The starting design is an antibody Fv modelled against antibiotic biosynthesis monooxygenase from Acinetobacter, where it lies across a helical stretch of the enzyme and the loop and strand that follow.

Target: MLTVIAEIICHSEQDFKAVLDSFNNIREQVLQEPGCHLYDVHIDHPAVESALQTKVPFSIMMYEKWESMQHLETHMHSVNMQQHAQATEGAVAHVQIRILEAQ

Starting design: VH: QVQLQQSGPRLVRPSQTLSLTCAISGDSASNTIIQDSWIRQSPSRGLEWLGRTFLAEKPLNYYAVSVKSRITVNPDTSRNQFTLQLNSVTPEDTALYYCAREEMNEDTGTSRYYWGQGTLVTVSS VL: QSALTQPASVSGSPGQSITISCTGTSSDVGGFLFLSWYQQHPDKAPKVLLYDLSKRPSGVSSRFSGSKSGNTASLTISGLQAEDQADYHCSSVTVWFKLVFGGGTKLTVL

Folding the sequences together gives this model.
């Protein structure tokens, strides 16, 4: 079981809304993909004011669980990700992906 | 085993449409993700990806920014082929054009790559 | 200018190991989504040597290996042979699922 954390940073508020909408639109189909155990879309909590929180403007955090690297790689080729890429063309400034092992 | 055979004109006049066909023979295995591309090569620009089709029930097309306004790629699964159309060509479109297929087995995650033989297209009066 | 930068040429002697670099020049290619390496002999179509950074297709020698550090991917050819003299291209897929190619590297075996 792999934990995947993906940080997506967009160019603007408009781009952020487009990318966020696209992730939300594909979520249920991605959950039906082989080996997908979790596919959750997060943003900075809008109401939290705390010294503990670092906020990143126009950022989306994906929290995912995949059964194996092969399932994750197949997901990256999937029709869901292809549709996401077409819907969000030009909107993404930065992507950082971490593939993690639970301890 | 899959094989790719290209056909189309070798000489095209400026302002016309360049049309190339890539015929595919052989069988793909089940549970295979298929992506078909057009790539061209010239001494001044090297290898240049032009466009790609992700084969699905409704195909998804991607185009290079440099040609996006002039290009169409079309799958034709009934004839087991795919095509390139590049409109309004200029002498700068003179190149060796390739079609290529990537097949990824969804069960194993392994990929196979096939390239056509290449078609040298000259754009000239 | 290509979004992927390769040296124009490298050279080596038979039996040596050589490395060809491919460096991403923008953040949209820095992740090296689906990085591939191609070998091209004169008057031939390119042949895939490696895909997804380091995976070898069936029939490709284990002398070819791939790795990455930061924004730079590397193709390593061990036990260099005369038939390895060719052009070598890297490619990657951007975060928008578009392909880009490096400028190519001419390998001379002396």

Antibody residues are marked VH or VL and numbered sequentially along each chain, not by an antibody scheme; unmarked residues belong to the target. All structures here are computed, as is every verdict on whether a replacement helps, harms or preserves binding; nothing is measured.

The target's His77 is surrounded by VH Ile33, VH Phe54, VH Met104 and VL Phe34. On one side, CDR-H3 reaches Gln70, Glu73 and Thr74, and VL Lys55 forms a salt bridge with Glu73. On the other, VH Leu60, VH Asn61 and the framework residue VH Tyr62 cover the region of Gln82 and Gln86. CDR-L3 extends from the helical surface to the loop and strand, with VL Lys98 pairing with Glu89. This is the first baseline, the best design so far, on which each new design is built and against which it is judged.

The first replacement, VH Thr108→Asp in CDR-H3, is predicted to be tolerated, with no real change in binding. Threonine only grazes Gln70, and aspartate does the same. A negative charge at the edge of the interface apparently has little to gain or lose, and the baseline stays as it is.

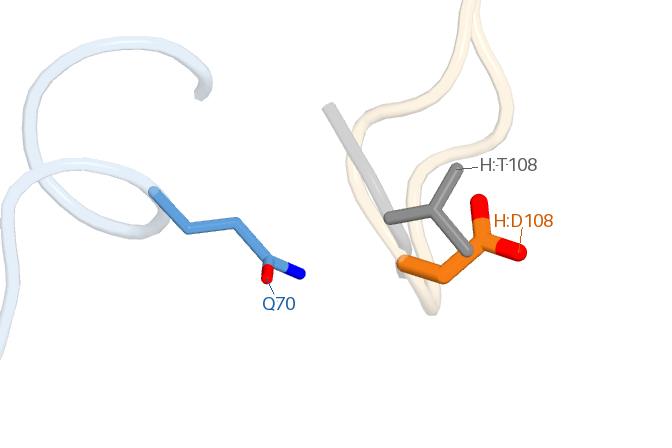
VH Thr108→Asp beside Gln70, with the old side chain in gray, the new one in orange and the target in blue. These views use one predicted model apiece and draw its polar contacts as dashes; a bond that most other predictions lack is treated as absent in the text.

Combining VH Glu102→Asp with VH Met104→Thr, both in CDR-H3, gives a poorer predicted binder. In the baseline, VH Glu102 just reaches His77, while VH Met104 rests against Glu73 and His77. The new design cannot be placed reliably on the target, so its contacts are unknown. Both side chains become shorter, which makes lost reach a plausible cause, though neither replacement can be singled out.

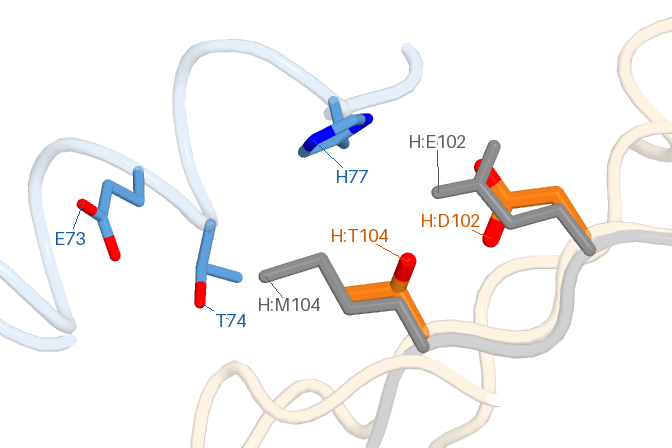
VH Glu102→Asp and VH Met104→Thr, shown with the target's Glu73, Thr74 and His77.

With VH Arg52→His in CDR-H2 and VL Phe34→Met in CDR-L1, the antibody is far less likely to bind, by the model. The arginine has only a glancing contact with Gln82, whereas the phenylalanine lies against Met76 and His77. No dependable arrangement emerges for the altered complex. A flexible methionine may be a poor substitute for a flat ring on this surface, but the loss of arginine could matter as well.

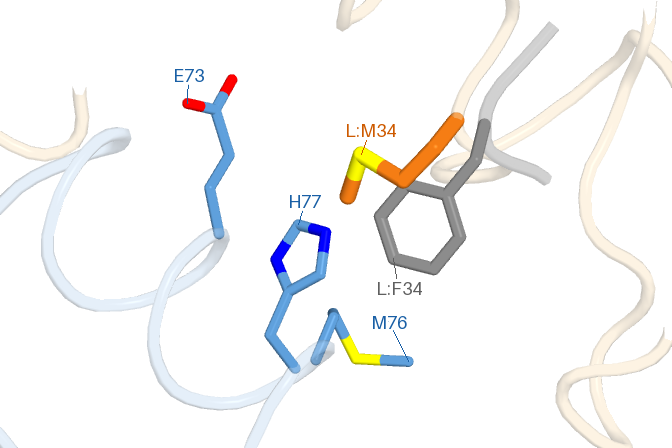
VL Phe34→Met near the target's Glu73, Met76 and His77.

The pair VH Phe54→Ser in CDR-H2 and VH Gly109→Leu in CDR-H3 is predicted to be damaging. The phenylalanine covers His77, Val79 and Gln82, and the glycine sits at the fringe of Gln70. How the new design would sit is uncertain. Serine gives up a broad nonpolar surface, and leucine adds bulk while restricting the backbone, so either or both could account for the decline.

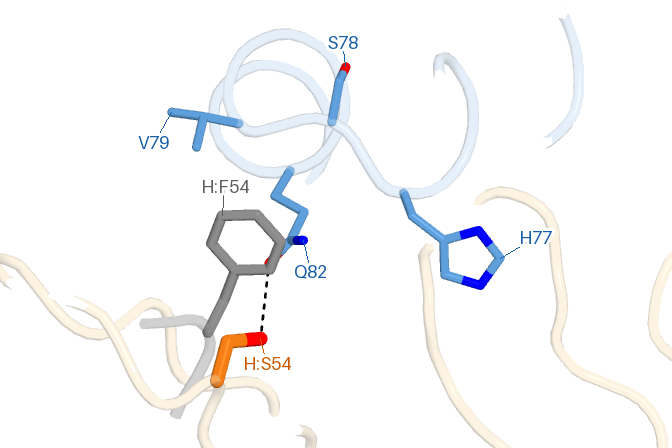
VH Phe54→Ser with the target's His77, Ser78, Val79 and Gln82.

On its own, VH Arg52→Thr makes a poorer predicted binder. The arginine's faint contact with Gln82 does not explain this, and there is no trustworthy structure of the threonine design to consult. Arginine may support the antibody's own binding surface, a role that a survey of target contacts would miss.

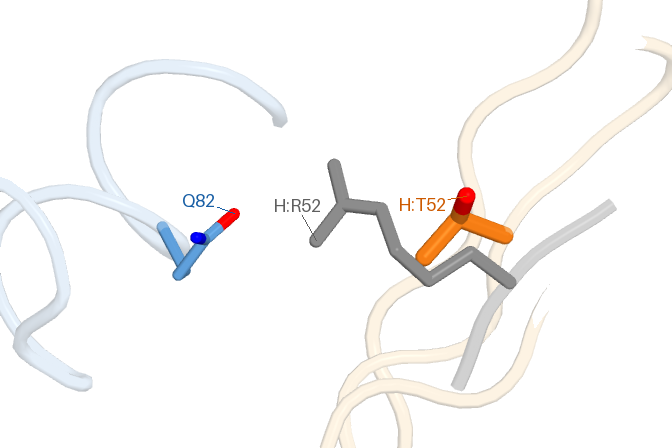
VH Arg52→Thr next to the target's Gln82.

VH Thr108→Leu leaves predicted binding about where it is. Leucine, like threonine, merely brushes Gln70. Since a charged and a hydrophobic side chain give the same result here, this position seems to contribute little. The baseline keeps its threonine.

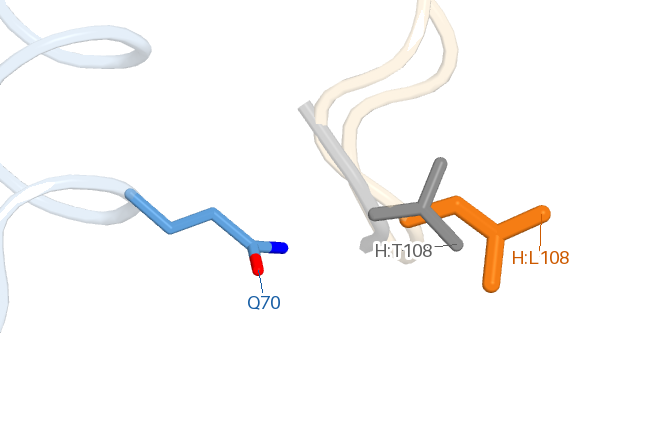
VH Thr108→Leu next to the target's Gln70.

In the same loop, VH Glu106→His makes the design less likely to bind, by the model. Glutamate lies against Thr74 in the baseline, but the histidine design has no well-defined position on the target. Exchanging a flexible acid for a mostly neutral ring alters both shape and charge, and it is unclear which matters more.

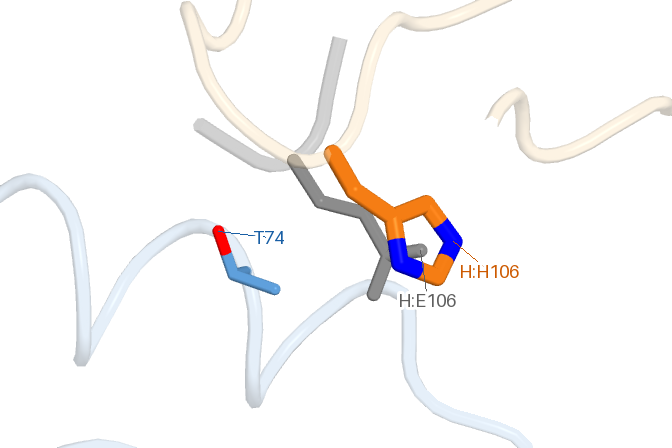
VH Glu106→His alongside the target's Thr74.

VH Met104→Gln is predicted to be damaging. Methionine offers a nonpolar surface to Glu73 and His77, and glutamine, although similar in length, ends in a polar amide. The resulting complex is too uncertain to read contacts from. One possibility is that the amide gives up its surrounding water without finding a suitably placed hydrogen-bond partner.

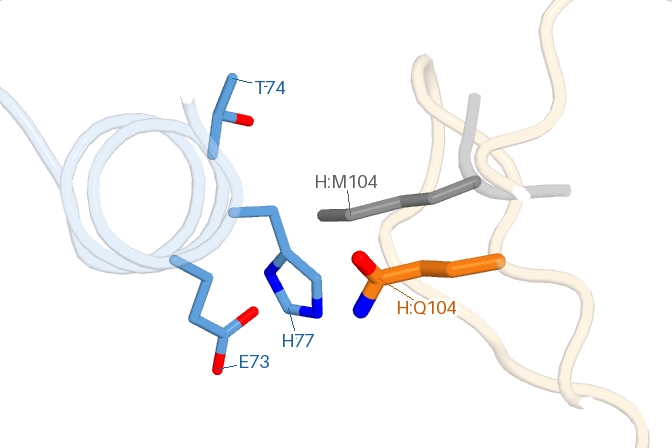
VH Met104→Gln among the target's Glu73, Thr74 and His77.

VH Met104→Tyr yields a far better predicted binder. Tyrosine keeps the contacts with Glu73 and His77, extends them to Thr74, and hydrogen-bonds to both the side chain and the backbone of that threonine. Elsewhere, VH Tyr62 loses its close packing with Gln82.

The comparison with glutamine suggests that polarity alone is not enough at this position. Tyrosine's rigid ring can preserve the packing while holding a hydroxyl farther out, within reach of Thr74. The design carrying VH Tyr104 becomes the baseline.

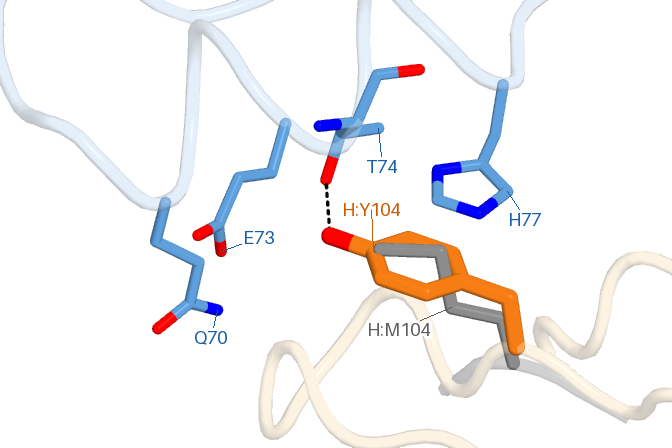
VH Met104→Tyr among the target's Gln70, Glu73, Thr74 and His77.

Together, VL Ser26→Ile in CDR-L1 and VL Lys98→Asn in CDR-L3 are predicted to be damaging. Isoleucine settles against His94, which serine hardly reaches, and VH Tyr62 regains its packing with Gln82. Asparagine, however, loses the lysine's salt bridge to Glu89 and finds no lasting contact in its place. The lost charge pair probably outweighs the added packing, although the two replacements are not tested apart.

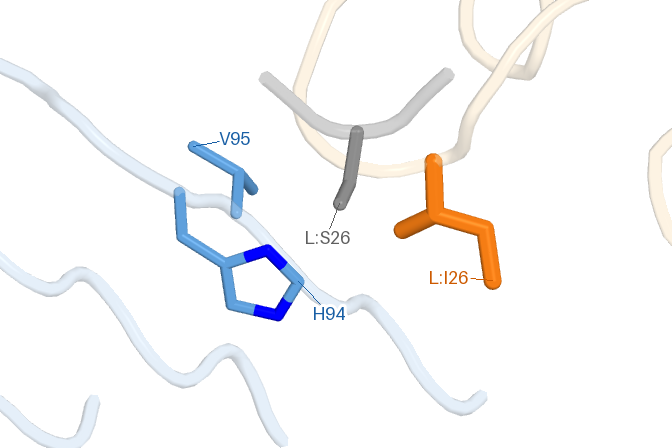
VL Ser26→Ile by the target's His94 and Val95.

After VL Asp52→Leu in CDR-L2, the design is about as likely to bind as the baseline, by the model. Aspartate places a negative charge close to Glu73, and leucine removes it while making contact with Glu73 and His77. This looks like a favorable exchange, and the contacts do not explain why it brings no gain. It is not carried forward.

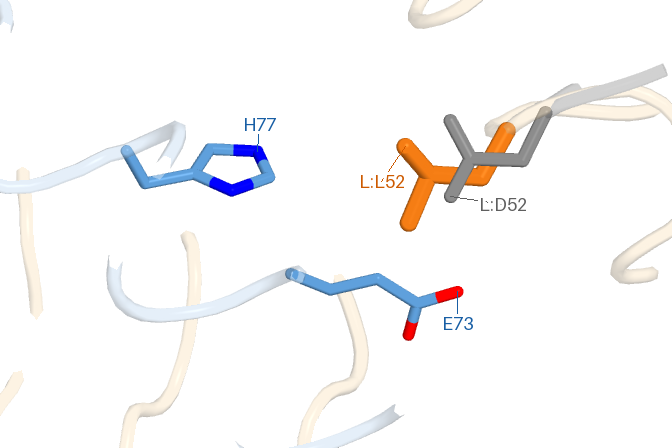
VL Asp52→Leu facing the target's Glu73 and His77.

VH Arg52→Gln produces a poorer predicted binder. Arginine's marginal touch on Gln82 gives way to no consistent target contact. Elsewhere, VH Tyr62 recovers its packing with Gln82 and VL Trp96 gains a hydrogen bond to the backbone of Thr88, so the visible contacts again fail to explain the decline. With threonine and glutamine both unfavorable, arginine's length or charge may be serving an indirect role.

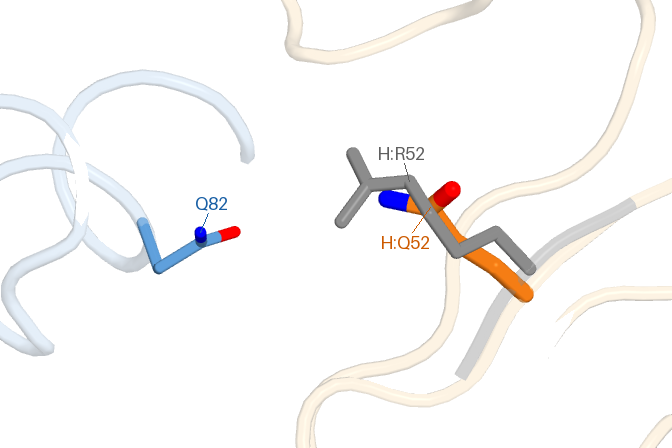
VH Arg52→Gln next to the target's Gln82.

A design with VH Tyr104→Asn and VL Lys98→Ala is far less likely to bind, by the model. It removes the ring and hydroxyl that engage Glu73, Thr74 and His77, along with the charge that pairs with Glu89, and no reliable binding position is found. The short substitutes probably weaken separate parts of the interface at once, but their shares of the loss are unknown.

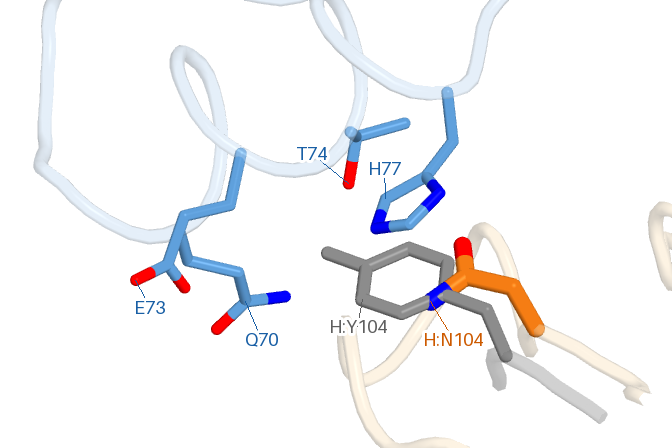
VH Tyr104→Asn with the target's Gln70, Glu73, Thr74 and His77.

In CDR-L3, VL Phe97→Met is predicted to be tolerated, neither helping nor hurting appreciably. Phenylalanine touches Met76, Met81, Gln82 and Ala85, while methionine retains only Ala85. The ring's wider reach thus seems dispensable, a reminder that a well-connected residue need not be an essential one. The baseline is unchanged.

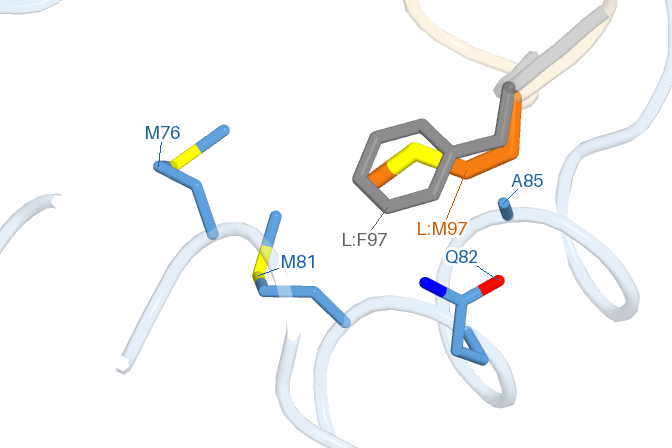
VL Phe97→Met with the target's Met76, Met81, Gln82 and Ala85.

One position earlier, VL Trp96→Tyr is predicted to be advantageous. In the current baseline, tryptophan leans only on Val92. Tyrosine lies along Thr88, Glu89, Gly90 and Val92 and hydrogen-bonds to the backbone of Ala91 and Val92. Loops often leave backbone groups available for such bonds, and the smaller ring with its hydroxyl appears to fit this one better. VL Tyr96 joins VH Tyr104 in the baseline.

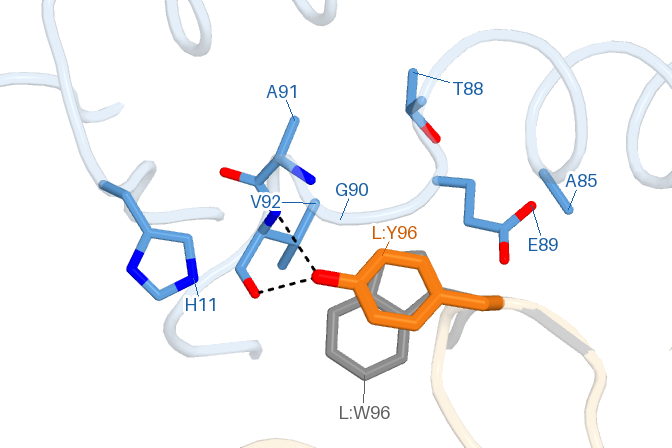
VL Trp96→Tyr with target residues including Ala85 and the stretch from Thr88 to Val92.

Making VL Val95→Tyr and VL Phe97→Met together gives a better predicted binder. VL Val95 contacts the target's Val92 and Val95; tyrosine keeps both and also reaches His84, resting against it and forming a hydrogen bond. Methionine again holds only Ala85, and VH Tyr62 regains its packing with Gln82.

Because the methionine alone makes little difference on the previous baseline, the tyrosine is the likelier source of the gain. It is not tested alone, however, and the two may cooperate. Both replacements enter the baseline.

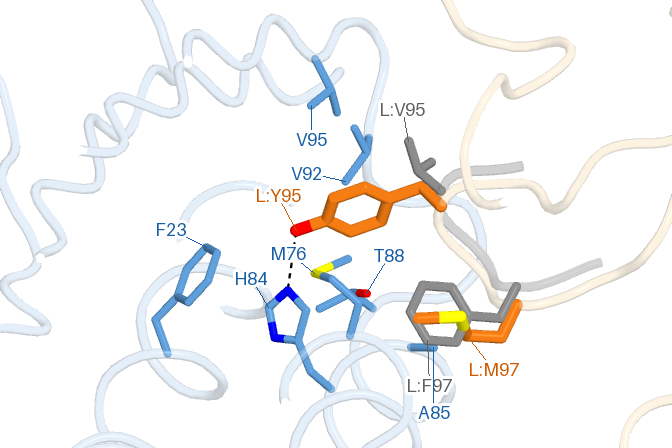
VL Val95→Tyr and VL Phe97→Met with target residues including Met76, His84, Ala85, Val92 and Val95.

The combination of VH Phe54→Leu and VH Tyr104→Ser is predicted to be severely damaging. Leucine keeps the phenylalanine's contact with Gln82 but loses Val79. Serine scarcely reaches His77 and has none of the tyrosine's packing or hydrogen bonds with Thr74, and the backbone hydrogen bond between VH Glu106 and Gln70 also disappears. Earlier results point to the tyrosine as a major loss, though the leucine may contribute. Neither replacement is kept.

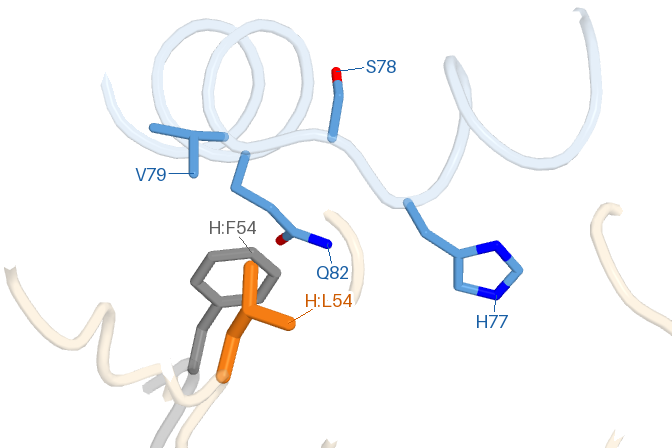
VH Phe54→Leu with the target's His77, Ser78, Val79 and Gln82.

The best design overall carries VH Met104→Tyr, VL Val95→Tyr, VL Trp96→Tyr and VL Phe97→Met. It is a far better predicted binder than the starting design, and its interface is modelled with confidence.

Final design: VH: QVQLQQSGPRLVRPSQTLSLTCAISGDSASNTIIQDSWIRQSPSRGLEWLGRTFLAEKPLNYYAVSVKSRITVNPDTSRNQFTLQLNSVTPEDTALYYCAREEYNEDTGTSRYYWGQGTLVTVSS VL: QSALTQPASVSGSPGQSITISCTGTSSDVGGFLFLSWYQQHPDKAPKVLLYDLSKRPSGVSSRFSGSKSGNTASLTISGLQAEDQADYHCSSVTYYMKLVFGGGTKLTVL

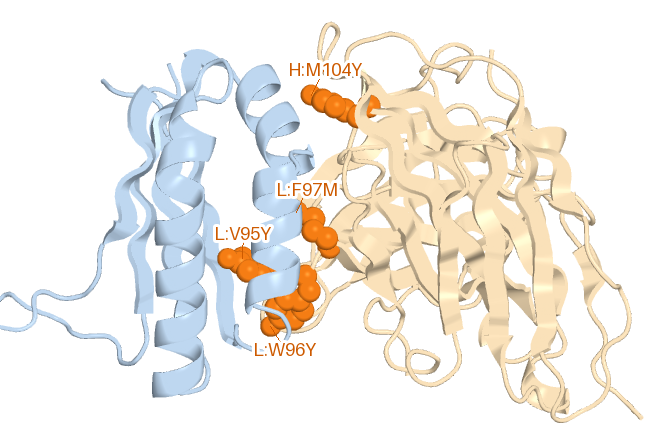
The whole final complex, with the target in pale blue, the antibody in pale orange and the side chains that differ from the start as orange spheres.

Against this target, the predictions favor side chains that combine packing with a well-placed hydrogen bond. The clearest case is tyrosine at VH 104, which lies against His77 and bonds to Thr74. In CDR-L3, they favor tyrosine at VL 96 for the backbone from Gly90 to Val92, and tyrosine at VL 95 for His84, accompanied by methionine at VL 97.

Around these, the modelled interface retains aromatic rings at VH 54 and VL 34 against the helical surface, VH Tyr62 at Gln82 and Gln86, and the positive charges of VL Lys55 and VL Lys98 opposite Glu73 and Glu89. The case for keeping them is less direct, resting on contacts or on paired replacements. Single replacements argue for preserving VH Glu106 and VH Arg52, even though the arginine hardly meets the target.

The predictions disfavor small or amide side chains at VH 104, as well as combinations that remove the rings at VH 54 or VL 34 or the charge at VL 98. They offer no reward for aspartate or leucine at the peripheral VH 108, or for relieving the like-charge contact at VL 52 with leucine.